Substitutions in a helical minibinder against a Burkholderiales DUF4142 protein

The target is a DUF4142 domain-containing protein from Burkholderiales, possibly just one domain of it: MGELAGADKDFLENAAQSGHFEIEGSKLALEKSGNADVKTFAQKMIDEHGKVGAALATLAKQKGYDAPSGPSLMQQAKLKTLDMSDDGFDKRYAEMVGVTAHEDAVTLFRKASEEAKDPDVKAFAAKTLPALKEHLTASRALQSKVGGGK

The starting binder is a 93-residue miniprotein: DVEEEAEEEVREFLREQEEEFEEEIYEDIDDDDEDEFLMRLLLRLVKRFQEFVERHESPEAREFLANNEERFLERFYRIYKRLRKRYRRYKRR

Folding the sequences together gives this model.
């Protein structure tokens, strides 16, 4: 069968939207944060999610699916609230774009790495998962620095 | 015609949501900080809008609403800004 299973298509859609969310949120951080650790993390997110997003778009196209070119509606709303943050920007960024988004991404990619029906989708998820786990670890470290966490 | 009716339904939906959210500001239900409170309202508005679109019986209306998502986000943003002004006026008296 050369056609994508519905779950594989859902993975590609959600993964694309999540990557766009990471990139757009991190661009806001470069504009709004004065914290060097936040800016270093944000630039890394733009660079690495940019590469992952390009690979994902190419894979999706090869499977006959045009992946989303931007965040979901809910993610766009979250970006707006982040953009409107005053003194709490760094803390909200580290929590929302850093930790929470990467926890969701690790869960999403782990499931696809184990359960995807299309072997190219499965391999893409498996190949990408280690980087997402590293991002999650880095985001937790960032959250601790900007939120005064333990 | 379908588009005009869908637009009017969105306007009514948004008016009703804003009225409800204004009441929540004055009822002092939460002691959360301003940004957390208003962020939750905005995200709830977006979720309710997505459900409103999903439950619409007309495929043509659903397609119109989905294709105009960014315009409706701007309206949600204007509601958010109005609620923020009212929150600050009320909570900082």
């Amino acid at each position: 069968m050369g056609e994508l299973a519905g779950a594989d298509k859902d993975f590609l859609e959600n993964a694309a939207q999540s990557g766009h969310f990471e990139i757009e949120g991190s661009k806001l951080a470069l504009e709004k944060s004065g914290n060097a650790d936040v800016k270093t993390f944000a630039q890394k997110m733009i660079d690495e999610h940019g590469k992952v997003g390009a690979a994902l778009a190419t894979l999706a196209k090869q499977k006959g699916y045009d992946a989303p070119s931007g965040p979901s509606l809910m993610q766009q709303a979250k970006l707006k609230t982040l953009d409107m943050s005053d003194d709490g920007f760094d803390k909200r960024y580290a929590e929302m774009v850093g930790v929470t988004a990467h926890e969701d991404a690790v869960t999403l990619f782990r499931k696809a790495s184990e359960e995807a029906k299309d072997p190219d989708v499965k391999a893409f998820a498996a190949k990408t998962l280690p980087a997402l786990k590293e991002h999650l670890t880095a985001s937790r470290a960032l959250q601790s620095k900007v939120g005064g966490g333990k | 015609d379908v588009e005009e009716e869908a637009e009017e339904e969105v306007r009514e939906f948004l008016r009703e949501q804003e009225e409800e959210f204004e009441e929540e500001i004055y009822e002092d239900i939460d002691d959360d900080d301003e940004d957390e409170f208003l962020m939750r309202l905005l995200l709830r508005l977006v979720k309710r809008f997505q459900e409103f679109v999903e439950r619409h019986e007309s495929p043509e209306a659903r397609e119109f609403l989905a294709n105009n998502e960014e315009r409706f986000l701007e309206r949600f943003y204007r509601i958010y800004k109005r609620l923020r002004k009212r929150y600050r006026r009320y909570k900082r008296r």

The site is a mostly helical surface of the target. It presents nonpolar L73, M74, A77, M84 and M96, polar Q76, T81 and S85, and charged K78, K80, D86, R92 and E95. All structures and outcomes here are computer predictions, not laboratory measurements.

The binder meets this surface with its second and third helices. From helix 2, M39 and L42 rest on target T81, L43 on target M74, A77 and K78, V46 on target L73 and M74, and Q50 on target L73. From helix 3, E69 and the binder's own L73 meet target L73, while Y77 and Y80 cover target M84. Binder D33 and D35 form salt bridges with target R92, and binder R84 with target D86.

Substitutions always refer to the binder. Each design is built on and compared with the reference, meaning the best design up to that point, initially the starting sequence.

1. The E74L variant probably binds much less strongly, and the model cannot place it reliably on the target. Binder E74, in helix 3, has no consistent contact with the target, so the contacts do not explain the loss. Removing a negative charge near target K80 could matter, as could an effect on the binder's own helix.

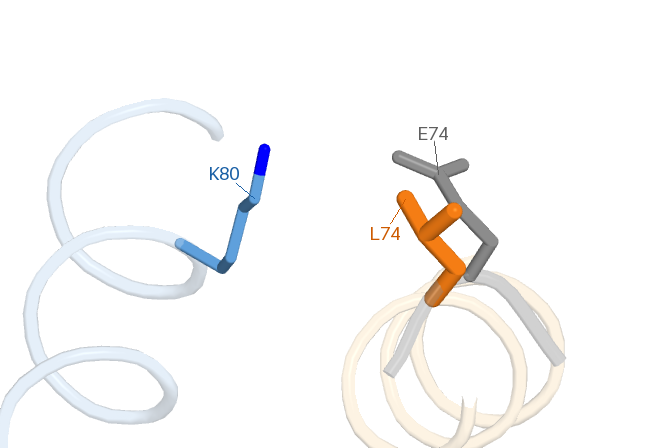
E74L is shown with target K80, with the old side chain in gray, the new one in orange and target residues in blue. Here and below, any dashes link polar atoms that lie close in one sampled model; the text counts only contacts that most of the models share.

2. With V46Q in place, the target is predicted to be engaged far worse than by the reference. Binder V46 sits against target L73 and M74, whereas the glutamine variant has no trustworthy bound arrangement. A longer side chain ending in an amide is plausibly a poor match for a close, nonpolar contact.

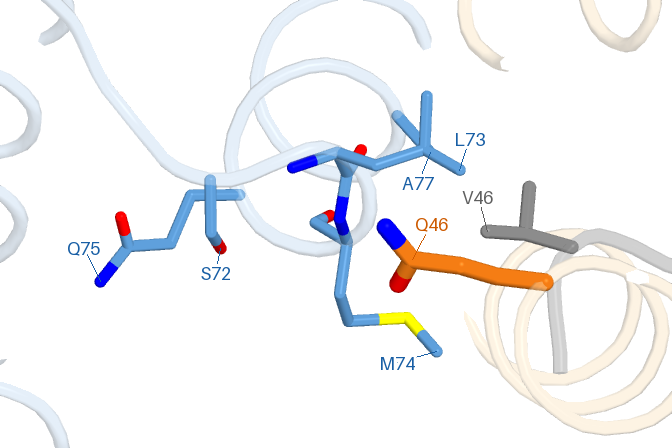
V46Q, laid onto the earlier design's pose, is shown with target S72, L73, M74, Q75 and A77.

3. When introduced into this binder, E69Y is expected to impair binding severely. Binder E69 in helix 3 leans on target L73, presumably through the nonpolar stem of its side chain. With tyrosine, the docking becomes uncertain. An aromatic ring might seem a natural partner for leucine, but it may be too bulky here, or the lost charge may matter.

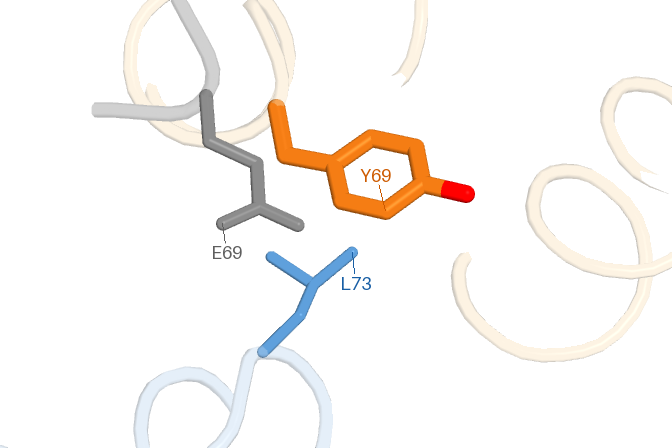
E69Y is shown with target L73.

4. When F49S+E74F is applied, the modelled hold on the target should weaken sharply. Binder F49 in helix 2 only grazes target L73, E74 has no regular partner, and the variant settles into no convincing complex. Serine removes a large ring that may support the binder's fold, but design 1 suggests that losing E74 could be enough by itself. The two effects cannot be separated.

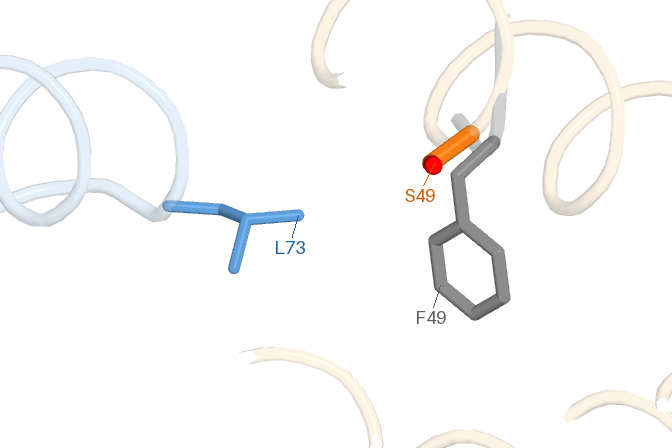
F49S, laid onto the earlier design's pose, is shown with target L73.

5. E74R+R84Q likely makes the binder much looser than the reference, again without a dependable binding mode. One substitution reverses the charge at position 74, and the other removes the positive charge that pairs with target D86. Either could contribute. Aliphatic, aromatic and basic replacements for E74 have now all appeared in poorly rated designs, although only leucine is tested alone.

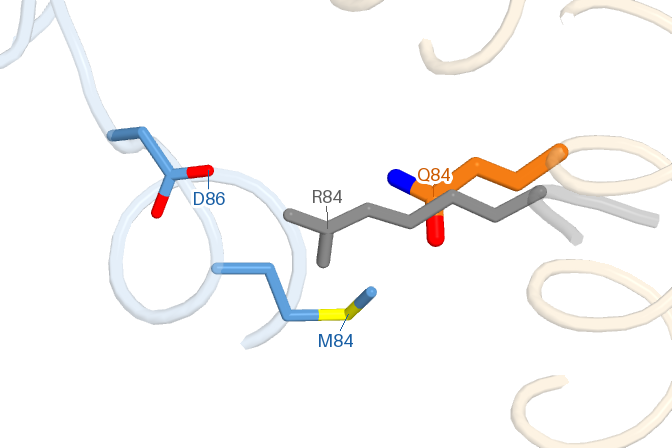
R84Q is shown with target M84 and D86.

6. Following Y77V, this binder is predicted to bind the target more strongly. The tyrosine in helix 3 lies against target K80 and M84. Valine keeps the K80 contact, and binder K81 now reaches target M84. The smaller side chain may let the helix settle more comfortably, with its neighbor taking over the methionine. Y77V is carried forward into the new reference.

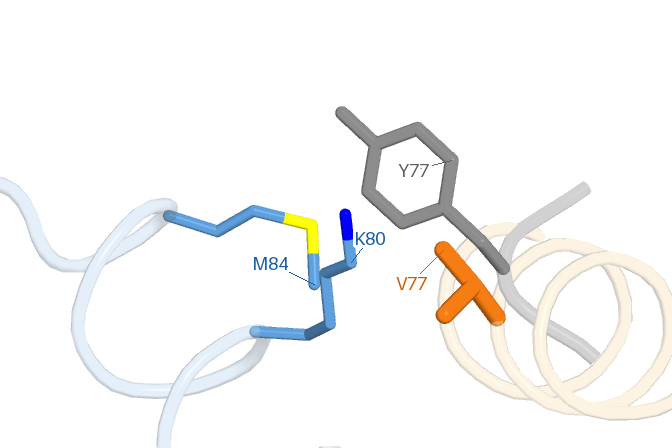
Y77V is shown with target K80 and M84.

7. The E70A variant probably binds about as strongly as the reference. Binder E70 in helix 3 brushes target Q76, and alanine makes no lasting contact. That light touch apparently contributes little, and the reference stays as it is.

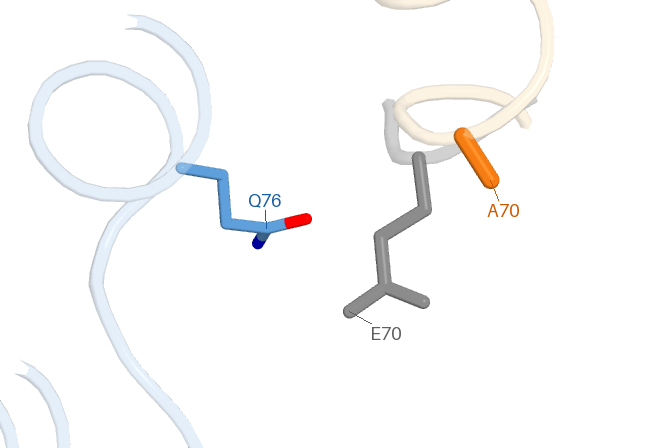
E70A is shown with target Q76.

8. With E36Y in place, the target is expected to be engaged about as well as by the reference. Glutamate and tyrosine at this helix 2 position both make only glancing contact with target R92. Either an acid or an aromatic ring can partner arginine, but neither seems close enough to profit. The substitution is not kept.

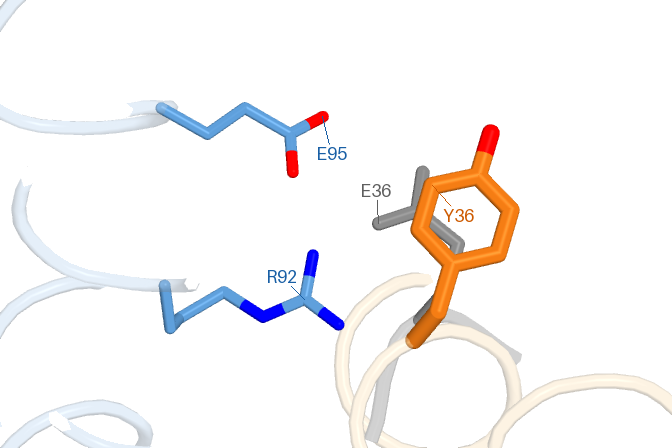
E36Y is shown with target R92 and E95.

9. When introduced into this binder, L73G greatly impairs predicted binding. In the reference, binder L73 nestles against target L73, Q76 and A77. With glycine, the model finds no reliable fit. Deleting the side chain probably leaves a hole in the middle of the interface, and glycine's flexibility may also destabilize helix 3.

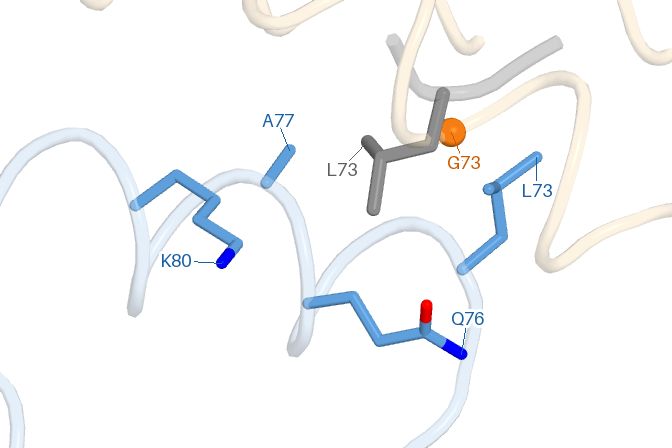
Binder L73G is shown with target L73, Q76, A77 and K80.

10. When E70S is applied, computed binding should persist more or less unchanged. Serine, like alanine, gives up the faint contact with target Q76. Together the two designs suggest that position 70 needs neither its charge nor its length. The reference keeps E70.

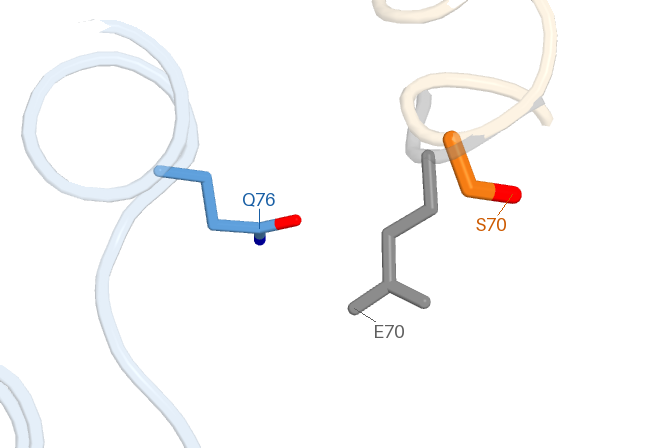
E70S is shown with target Q76.

11. E36W likely makes the binder neither tighter nor looser than the reference. Tryptophan skims target E95 as well as R92, and binder L73 picks up a contact with target K80. These additions bring no clear benefit, which fits position 36 being a tolerant spot on the rim. E36W is not carried forward.

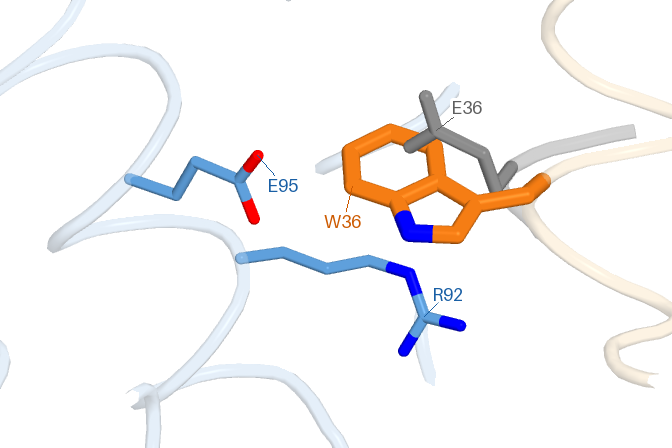
E36W is shown with target R92 and E95.

12. Following R84W, this binder is expected to bind more weakly. In the current reference, binder R84 donates a hydrogen bond to the backbone of target M84, while tryptophan finds no stable partner. A salt bridge appears between binder E74 and target K80, but evidently does not compensate. The rigid ring probably cannot reproduce arginine's long polar reach.

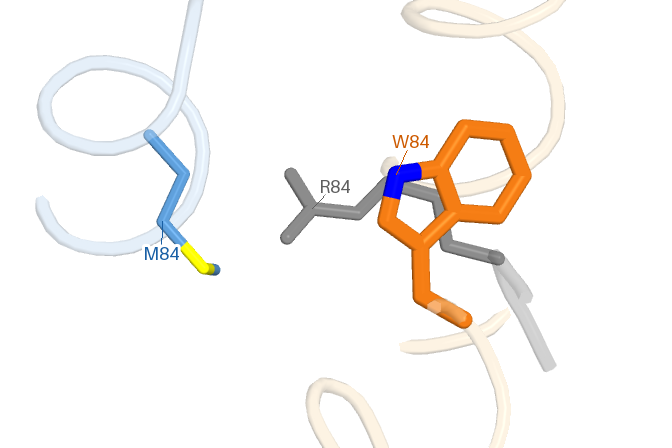
Binder R84W is shown with target M84.

13. The F76Y+R84M variant probably binds far less strongly. Binder F76 in helix 3 rests on target L73, and the tyrosine loses that contact, perhaps because its hydroxyl is hard to accommodate. Methionine at binder position 84 cannot supply the hydrogen bond to the target backbone. Salt bridges from binder D33 to target R92 and binder R88 to target D86 also disappear, although binder L73 and E74 both gain contact with target K80. Neither substitution can be blamed alone.

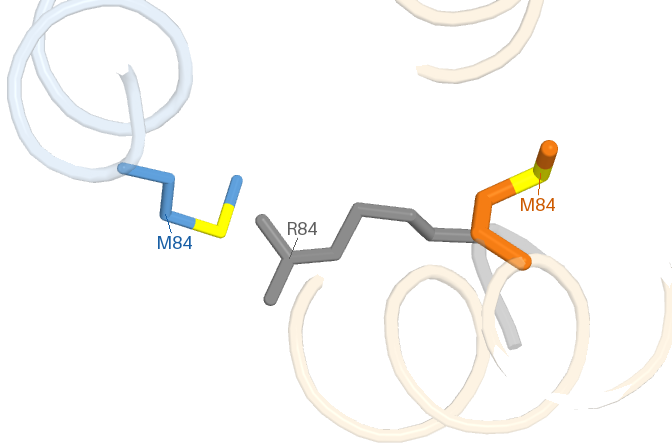
Binder R84M is shown with target M84.

14. With V46Y in place, the target is modelled as being engaged far worse than by the reference. Valine's contacts with target L73 and M74 give way to a complex that cannot be placed with any certainty. Tyrosine and glutamine are both larger and more polar than valine, so this spot appears to favor a compact hydrophobic residue.

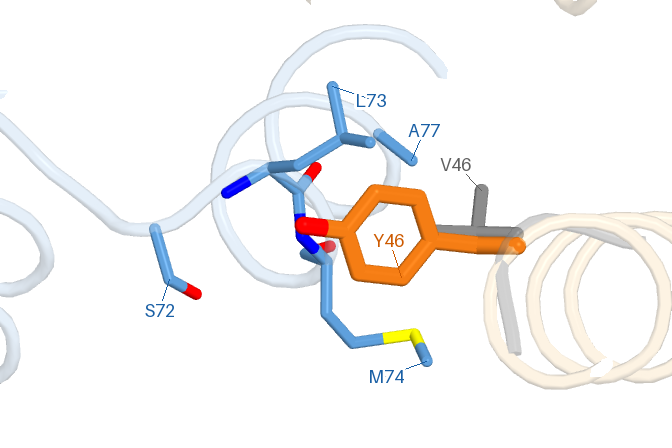
V46Y, laid onto the earlier design's pose, is shown with target S72, L73, M74 and A77.

15. When introduced into this binder, K47F has little effect on predicted binding. Lysine and phenylalanine at this helix 2 position both just graze target M74, and the distant salt bridge from binder R88 to target D86 is lost. Added hydrophobicity presumably helps little unless it is actually buried. The reference is unchanged.

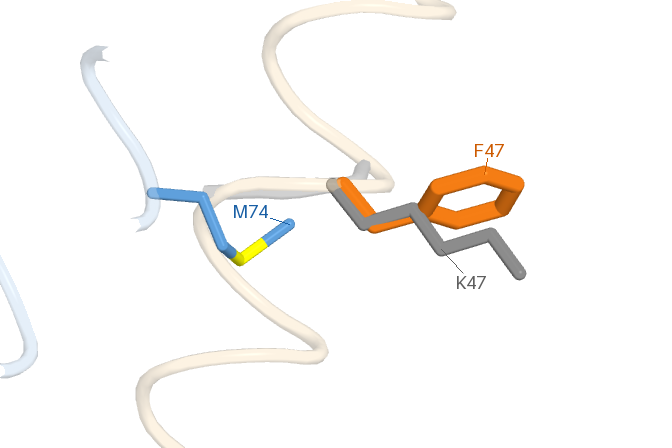
K47F is shown with target M74.

16. When M39L is applied, the predicted grip on the target should strengthen. Binder M39 rests on target T81, whereas leucine lightly touches target K78, T81 and M96. The salt bridges from binder D33 to target R92 and binder R88 to target D86 drop out, so they appear dispensable. The contacts do not clearly explain the gain, though a branched, less flexible side chain may suit this surface. M39L joins Y77V in the reference.

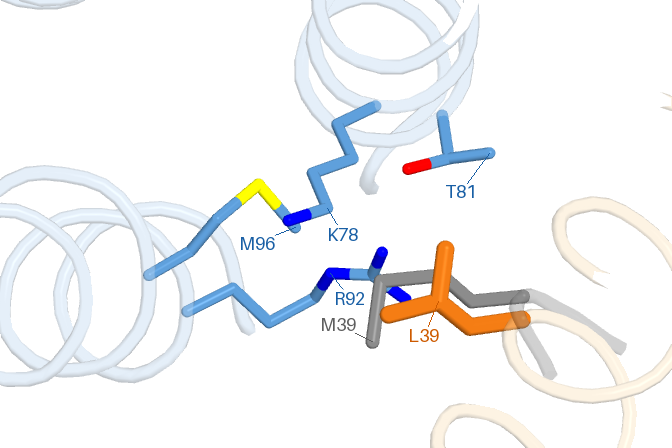
M39L is shown with target K78, T81, R92 and M96.

17. R84Q likely makes the binder looser than the reference. Binder R84 now has only slight contact with target M84, and glutamine has none that persists. So small a contact hardly accounts for the result. However, every replacement tried here removes a positive charge near target D86, which suggests an electrostatic role. The arginine stays.

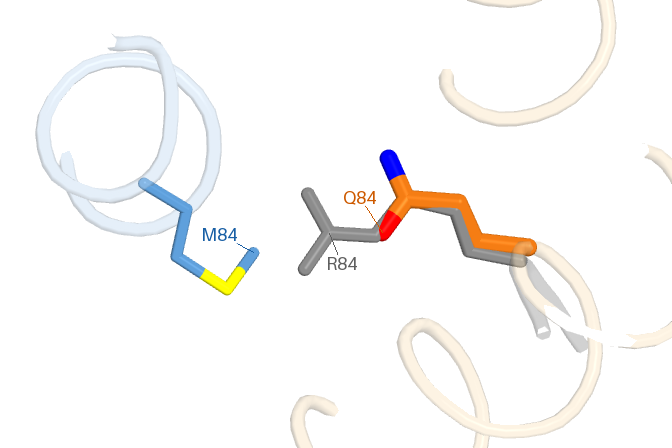
Binder R84Q is shown with target M84.

18. Following L42M+L43I, this binder is computed to bind more strongly. In the reference, binder L42 contacts target A77, and methionine extends this to target T81. Isoleucine at position 43 keeps leucine's partners, target M74 and K78. Meanwhile, binder L39 seats more firmly on target T81 and M96, and binder F49 on target L73. The pair seems to improve the fit along helix 2, though neither substitution is tested alone. Both are kept.

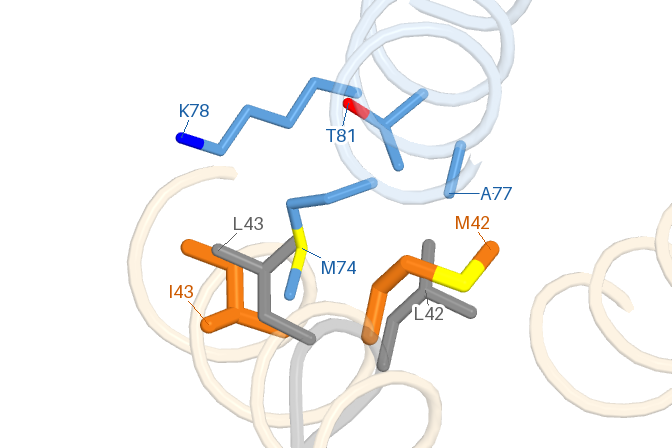
L42M+L43I is shown with target M74, A77, K78 and T81.

The best design overall is design 18, which carries M39L+L42M+L43I+Y77V and is predicted to bind far better than the starting binder, with a confidently modelled interface: DVEEEAEEEVREFLREQEEEFEEEIYEDIDDDDEDEFLLRLMIRLVKRFQEFVERHESPEAREFLANNEERFLERFVRIYKRLRKRYRRYKRR

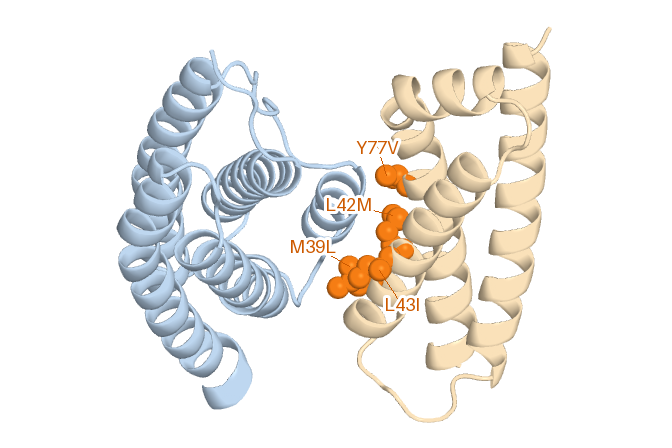
The whole final complex is shown with the target in pale blue, the binder in pale orange and the side chains that differ from the start as orange spheres.

For this target, the predictions favor a well-fitted nonpolar face spread over two binder helices. On helix 2, that means leucine at 39 against target T81 and M96, methionine at 42 with isoleucine at 43 along target M74, A77, K78 and T81, and a compact valine at 46 against target L73 and M74. On helix 3, they favor leucine at 73 and valine rather than tyrosine at 77, with Y80 and K81 covering target M84. Binder F49 and F76 both meet target L73 and are safest retained, although each is changed only in a pair.

Around that face, the predictions favor keeping binder E69, E74 and R84. The salt bridge from binder D35 to target R92 is still present in the final design, but is untested. Binder positions 36, 47 and 70 tolerate the substitutions tried without benefiting. The changes to avoid are larger polar residues at 46, glycine at 73, tyrosine at 69, and loss of the charges at 74 and 84, even where the model shows little direct contact.